A binder for this site has to deal with mixed chemistry. The target, an excisionase family DNA binding protein from Nocardiopsaceae, presents helices and loops in which oily side chains lie beside charged ones and exposed backbone. Covering the oily parts can mean taking water away from their polar neighbours.

The target sequence, which may be a single domain of the protein: MSPQAASVSDPNELLKVSEVCRELRISRSTWDRMVRLNEAPRMKRMGGKRGEIRVRRRWLDEWLENNAG

The starting binder, a nanobody: EVQLVESGGGLVQPGGSLRLSCAASGFTFDDYYMSWVRQAPGKGLEWVATILAELGITYYVDSVKGRFTISRDNAKKSLYLQMNSLRAEDTAVYYCARGDLRYNVWTGKFYFDHRGQGTLVTVSS

Modelled complex:
Amino acid sequence: MSPQAASVSDPNELLKVSEVCRELRISRSTWDRMVRLNEAPRMKRMGGKRGEIRVRRRWLDEWLENNAG
Amino acid sequence: EVQLVESGGGLVQPGGSLRLSCAASGFTFDDYYMSWVRQAPGKGLEWVATILAELGITYYVDSVKGRFTISRDNAKKSLYLQMNSLRAEDTAVYYCARGDLRYNVWTGKFYFDHRGQGTLVTVSS
């Protein structure tokens, strides 16, 4: 095992849907299906009518972990 | 009509392994997250594991982490639970459960709207 000092990510960082899709290596259509199926990470709509969706780093990390239940 | 039929339970020695299966019918299996839940004698239901439909992300209760593996085969409409390193406290009736899609998975709780009749796992000690 070769430990490497990891960058501490900001758990409050806000990610765009495109950035989440890039990290997960999925298409936007896959993301949209996940949302329809209530399987997507927690997200927040920012500002105004039809505002942009954002995902906090912590919400994505928690959703990816094997102990969400 | 939704049907979930579990199989593969039995009597096993501590440290042993079992593989549970669940055959699903009557619904679009591919669209539902699926779970295993269990009920030990005299106890309430305990959530064990969940596998998501779209990405196949898996979640486990801490007590089984590293020992149990949930999986699914959408072509066969089947859900599985590979149980290794079994312990006496794993003795329970295990149920296959279909996710209740009215609730988001990110809340940290999994809900189900259907379950099967269950399969008994007895770990003798």

Residues are numbered sequentially along each chain, without an antibody numbering scheme. All structures here are computed, as are the effects on binding judged from them, and nothing is measured. Each step makes one substitution in a binding loop (CDR) of the best design so far and is compared with that design.

## Step 1: F110->W

F110 in CDR3 has no consistent contact with the target, so what does the larger ring of F110->W do? The ranking hardly moves. The tryptophan only grazes target G69, probably too lightly to matter, and is not kept.

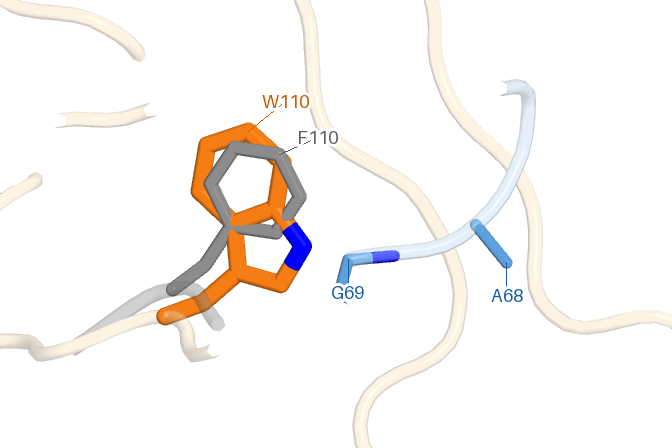
F110->W near target A68 and G69, with the old side chain in gray, the new one in orange and target residues in blue. The close-ups each come from a single predicted structure, whose polar contacts are dashed; only those that persist from model to model count as bonds in the text.

## Step 2: W106->E

CDR3's W106 rests against target P41 and R42. Can W106->E put an acid to use beside that arginine? The variant is predicted to bind worse. It has no reliable modelled pose, but a small charged group is presumably a poor replacement for a broad ring.

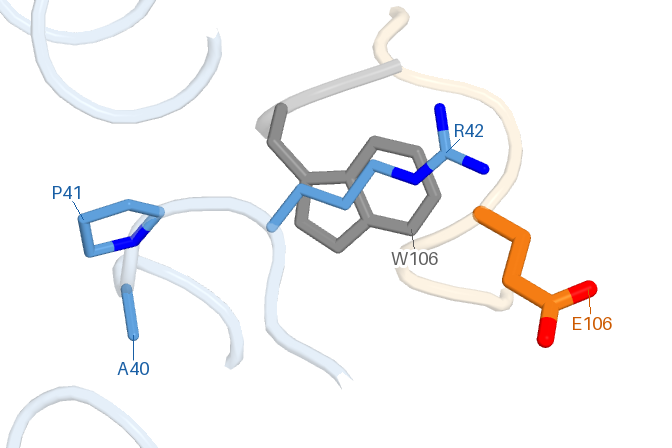
W106->E laid onto the earlier design's pose, with target A40, P41 and R42.

## Step 3: L101->K

L101 in CDR3 makes a backbone hydrogen bond to target N38. Does the positive charge of L101->K matter? Predicted binding is about the same. The bond persists, as it needs no particular side chain, and leucine stays.

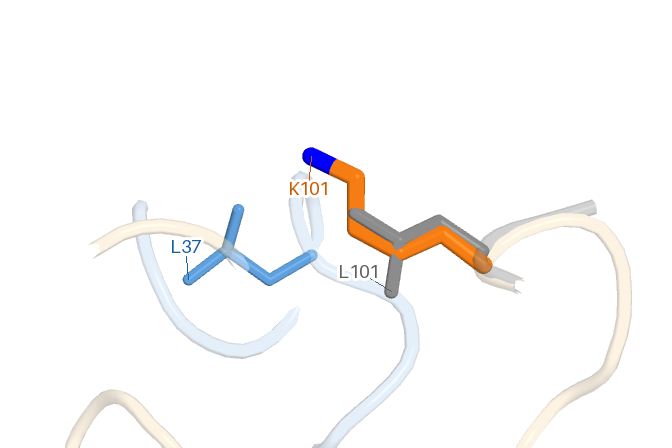
L101->K beside target L37.

## Step 4: I57->Q

What happens when I57->Q puts a polar amide where CDR2's isoleucine leans on target W63? The substitution is computed to be unfavorable. The model cannot place this variant with confidence, though the target's ring plausibly prefers a nonpolar neighbour.

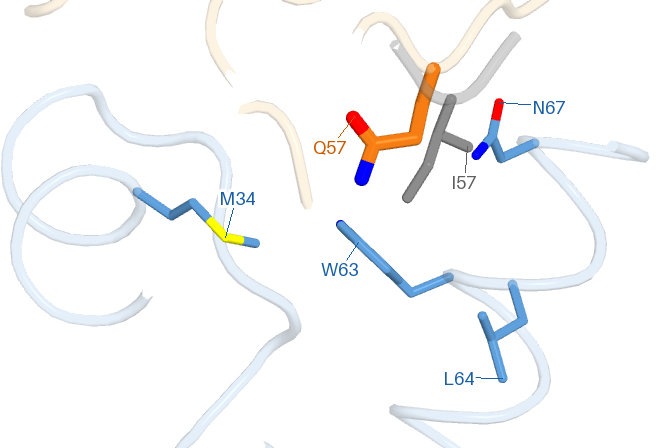
I57->Q with target M34, W63, L64 and N67.

## Step 5: D31->N

D31 in CDR1 just brushes target L37. What comes of removing its charge with D31->N? The design ranks about level and is set aside. The asparagine hydrogen bonds to target R33 and meets L37, while binder W47 reaches target A68, yet these additions bring no evident gain.

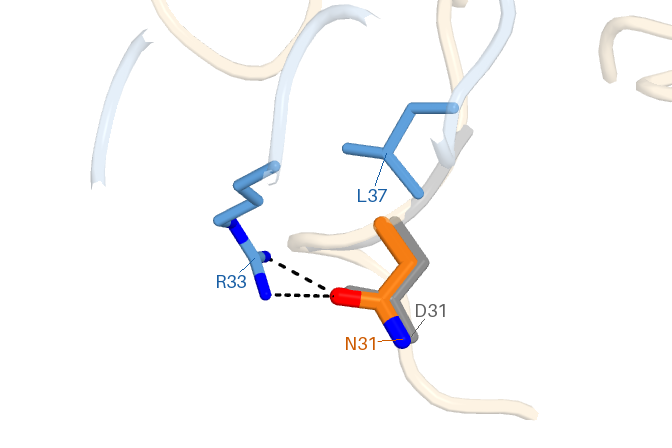
D31->N with target R33 and L37.

## Step 6: L55->E

CDR2's L55 nestles against target M34 and W63. How does L55->E fare there? It is expected to reduce affinity. No dependable pose emerges, and a likely cost is stripping water from a carboxylate between two hydrophobic side chains.

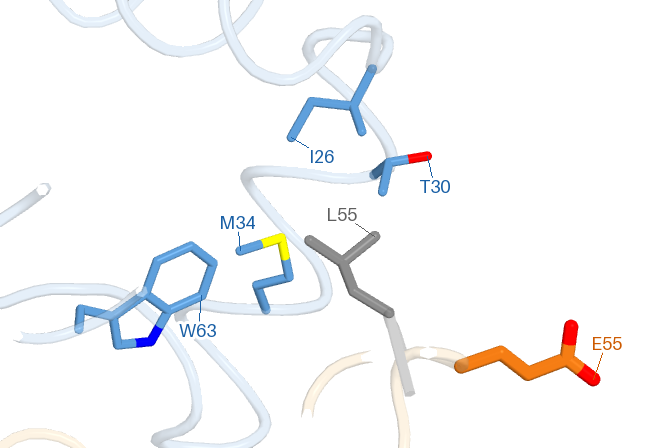
L55->E laid onto the earlier design's pose, with target I26, T30, M34 and W63.

## Step 7: I57->M

Can I57->M supply a flexible substitute for the isoleucine against target W63? The model sees little difference. Methionine keeps the contact, which, taken with the glutamine result, suggests that nonpolar character counts for more than exact shape. The starting sequence remains the best design so far.

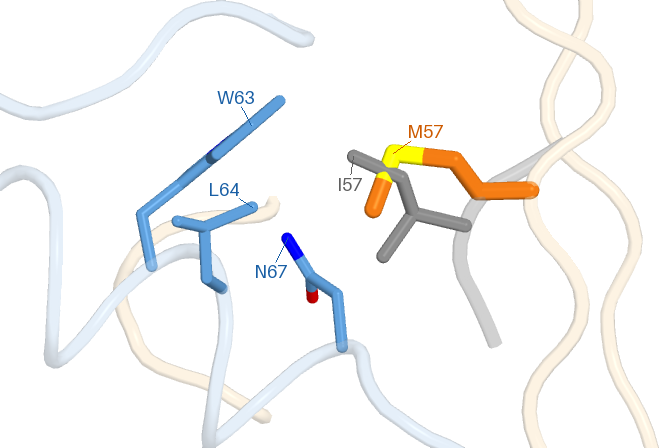
I57->M with target W63, L64 and N67.

## Step 8: E54->V

E54 in CDR2 lies against target T30, R33 and M34, with a salt bridge to R33 and a backbone hydrogen bond to target E39. What does the small, nonpolar side chain of E54->V do? The variant is predicted to bind far better and becomes the best design so far.

Valine gives up the salt bridge and the T30 contact but keeps the rest. Target M34 and the hydrocarbon stem of R33 probably suit an oily partner, and partly burying the glutamate may have cost more than its salt bridge repaid.

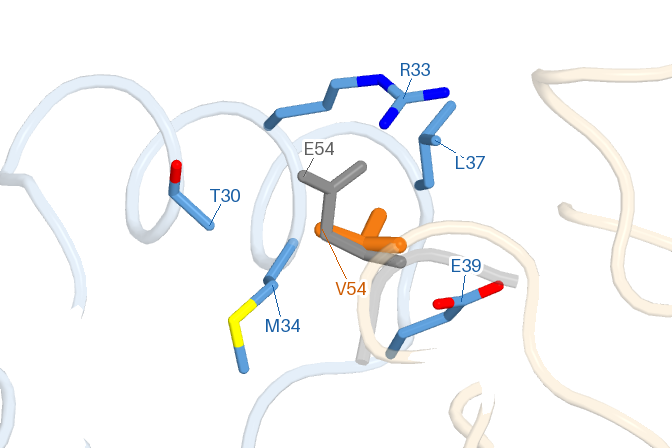
E54->V among target T30, R33, M34, L37 and E39.

## Step 9: Y103->G

CDR3's Y103 makes only glancing contact with target N38. Does removing its side chain with Y103->G matter? The design ranks worse. Glycine gains a backbone hydrogen bond to target N38, but binder N104 and V105 lose their contacts with that residue, and binder W106 leaves target P41. The tyrosine may support a loop shape that flexible glycine cannot hold.

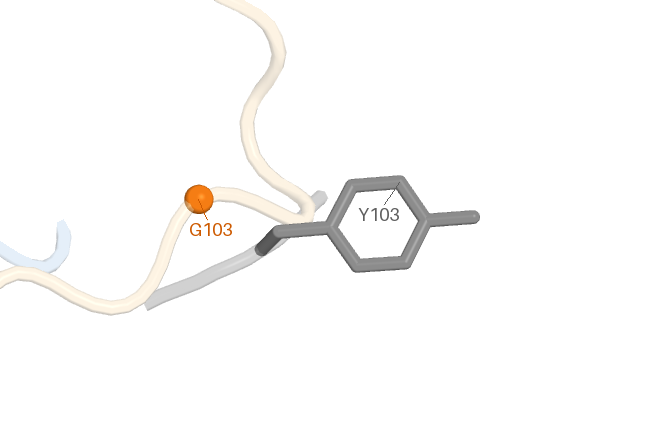
Y103->G with the old binder laid onto the new pose and no target residue near enough to draw.

## Step 10: L101->R

How does L101->R compare with the leucine and its backbone hydrogen bond to target N38? It is expected to enhance affinity and is carried forward. Arginine retains the bond and also lies against target L37. Since lysine made no difference, albeit in an earlier design, arginine's reach and shape may count for more than its charge.

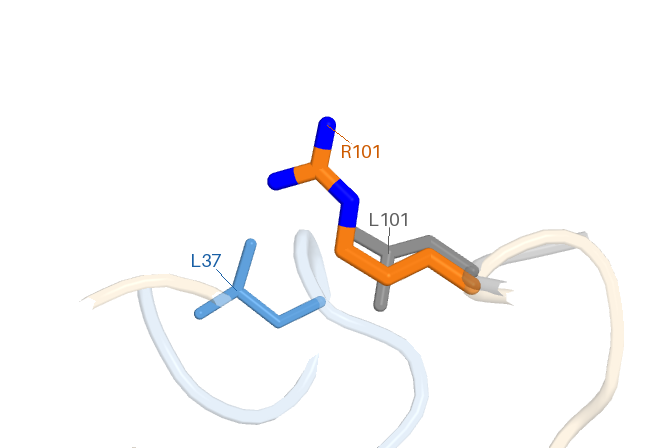
L101->R beside target L37.

## Step 11: V54->I

Binder V54 touches target R33 and M34, with a backbone hydrogen bond to E39. What does the extra carbon of V54->I change? Expected affinity holds steady, so valine stays. Isoleucine keeps those contacts and adds target L37. Elsewhere, binder T58 gains a backbone hydrogen bond to target N66, and binder Y59 loses touch with target N67. Either branched, nonpolar residue seems to fit.

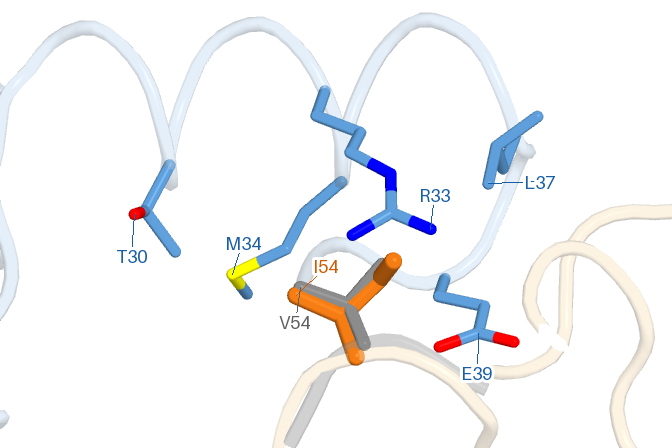
V54->I among target T30, R33, M34, L37 and E39.

## Step 12: L52->F

L52 in CDR2 sits against target E39. Does an aromatic ring, from L52->F, suit that spot? By the model, this variant is less likely to bind. Phenylalanine still meets target E39, but binder N104 and V105 lose their hold on target N38, suggesting that the added bulk disturbs CDR3.

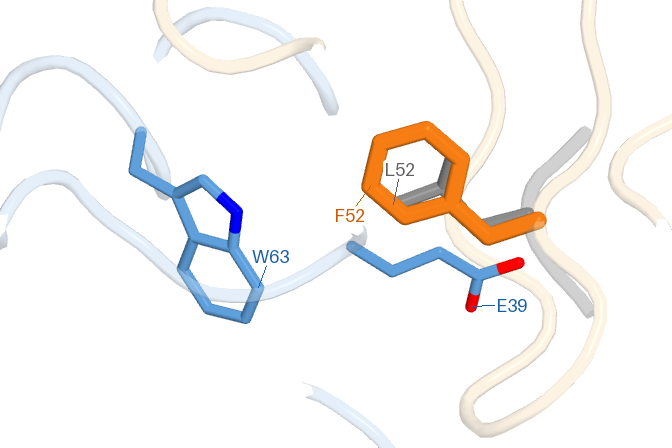
L52->F with target E39 and W63.

## Step 13: G108->A

CDR3's G108 skims target N66. What follows when G108->A adds a methyl group? Predicted binding is worse. Alanine finds no lasting contact, although binder W106 gains a backbone hydrogen bond to target N66. The contacts do not explain the result, and perhaps the loop needs glycine's backbone freedom.

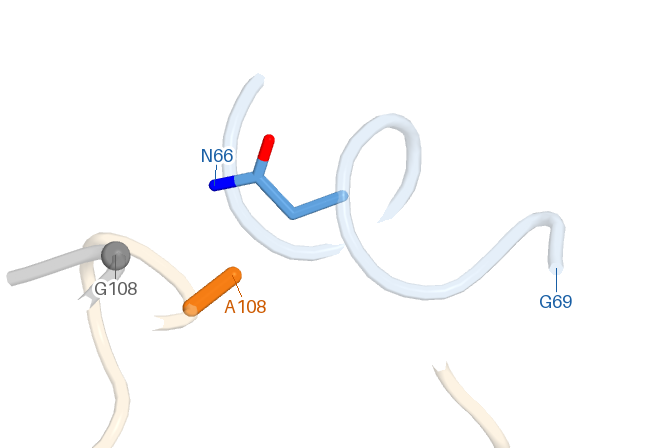
G108->A near target N66 and G69.

## Step 14: A53->M

A53 in CDR2 makes a backbone hydrogen bond to target E39. How does the longer side chain of A53->M do? It ranks far worse, and the model settles on no trustworthy pose. Where the backbone comes this close to the target, there may be no room for methionine.

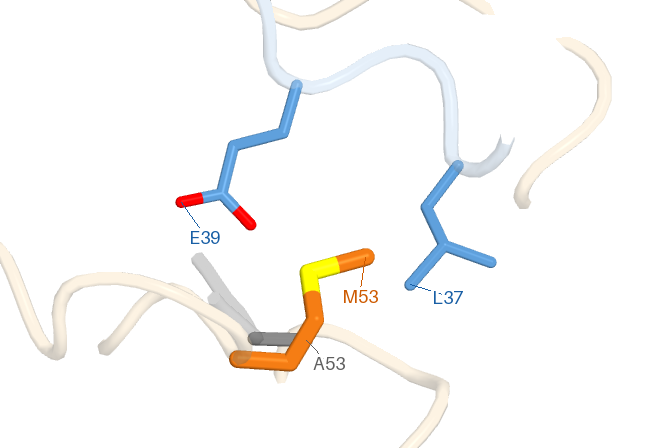
A53->M with target L37 and E39.

## Step 15: N104->S

CDR3's N104 rests on target N38. Does shortening it with N104->S make a difference? The substitution is computed to be roughly neutral and is not kept. Serine holds the contact and adds a hydrogen bond to the same residue, which may merely replace one made with water.

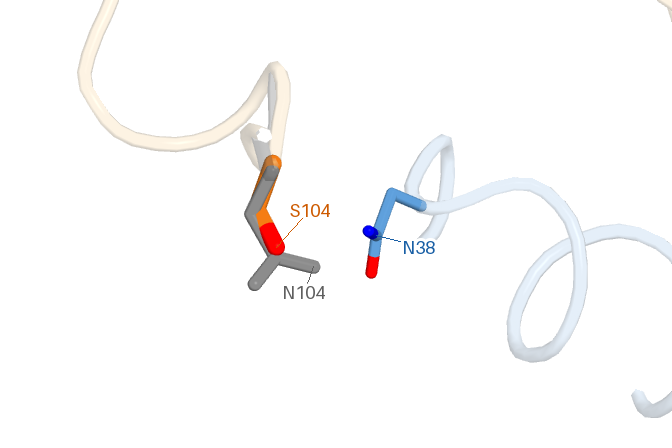
N104->S beside target N38.

## Step 16: W106->I

Binder W106 covers target P41 and R42. What about W106->I, which is hydrophobic but has no ring? It is expected to reduce affinity. Isoleucine touches both residues, adds target W63 and makes a backbone hydrogen bond to target N66, while binder L55 also meets W63. These gains do not account for the outcome. With glutamate also disfavored, tryptophan's wide, flat face may be what matters.

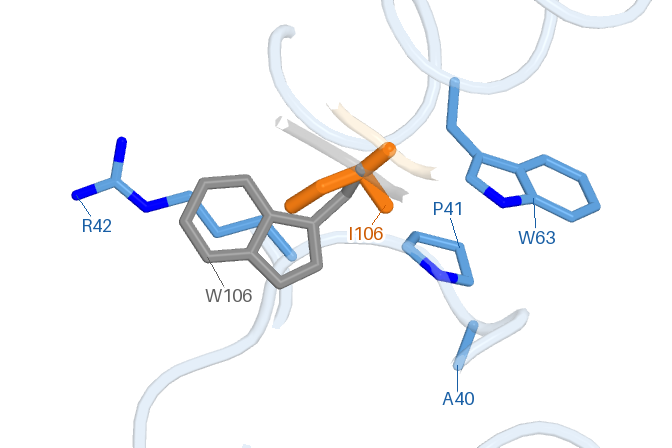
W106->I with target A40, P41, R42 and W63.

## Step 17: D31->M

In the best design so far, binder D31 forms a salt bridge with target R33 and lies against L37. What does the nonpolar swap D31->M do? The ranking is much the same, and aspartate stays. Methionine loses the bridge and scarcely reaches target L37, so this position appears to contribute little.

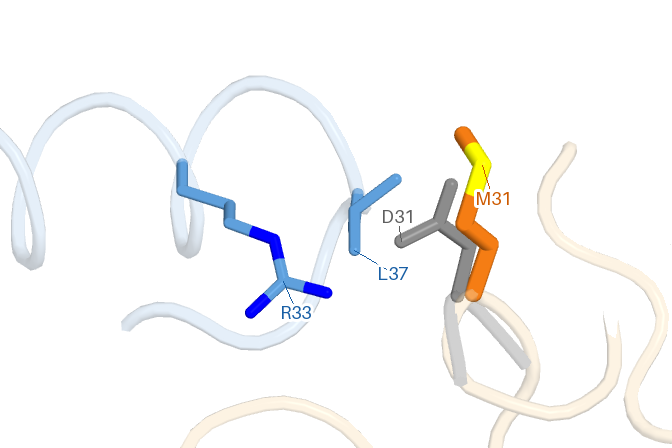
D31->M with target R33 and L37.

## Step 18: L52->H

Would a polar ring, from L52->H, serve where the binder's leucine meets target E39? The change is computed to be unfavorable. Histidine contacts target E39 and W63, while binder Y59 parts from target N67. As with phenylalanine, a rigid ring may fit this space less well than leucine.

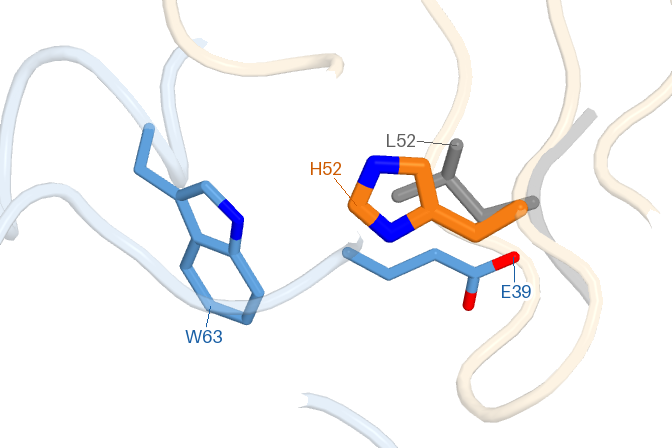
L52->H with target E39 and W63.

## Step 19: N104->P

Binder N104 lies against target N38. What happens when N104->P constrains its backbone? The variant is more likely to bind, by the model, and is kept. Proline touches the same residue, so contacts alone offer no explanation. It may hold CDR3 in a suitable shape, as serine would not.

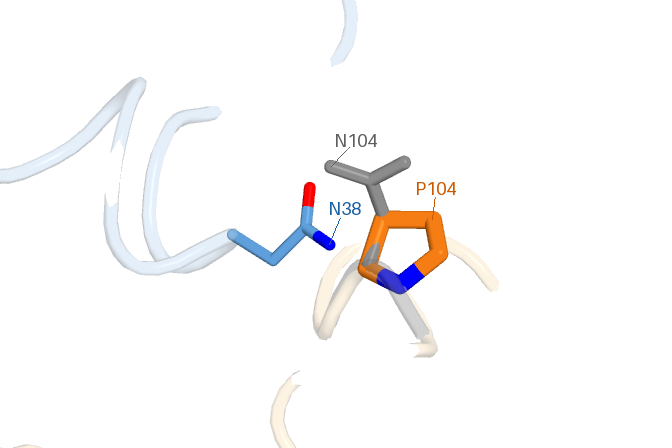
N104->P beside target N38.

## What the predictions favor

The best design overall carries E54->V, L101->R and N104->P. It ranks far better than the start, and its interface is predicted with confidence.

Its sequence: EVQLVESGGGLVQPGGSLRLSCAASGFTFDDYYMSWVRQAPGKGLEWVATILAVLGITYYVDSVKGRFTISRDNAKKSLYLQMNSLRAEDTAVYYCARGDRRYPVWTGKFYFDHRGQGTLVTVSS

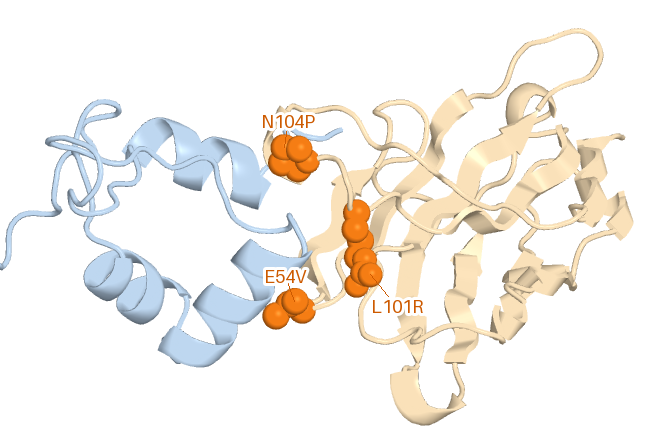
The whole final complex, with the target in pale blue, the binder in pale orange and the side chains from E54->V, L101->R and N104->P as orange spheres.

In CDR2, the predictions favor nonpolar side chains against the target's helices. That means valine or isoleucine at binder position 54 against target R33 and M34, leucine at 55 against target I26 and M34, and isoleucine or methionine at 57 against target W63. Binder L52 and a small A53 fit beside target E39, which takes backbone hydrogen bonds from binder positions 53 and 54.

In CDR3, they favor arginine at 101 against target L37, proline at 104 against target N38, and tryptophan at 106 across target P41 and R42. Binder V105 pairs its backbone with that of target N38, while binder Y103 and G108 seem to support the loop despite little contact of their own.

The predictions argue against acids at binder positions 54, 55 and 106, glutamine at 57, rings at 52, a long side chain at 53 and a smaller one at 106. An extra hydrogen bond or salt bridge is no assurance of better predicted binding. What this target appears to want is well-fitted nonpolar surface, on loops that keep their backbone hydrogen bonds to its N38 and E39.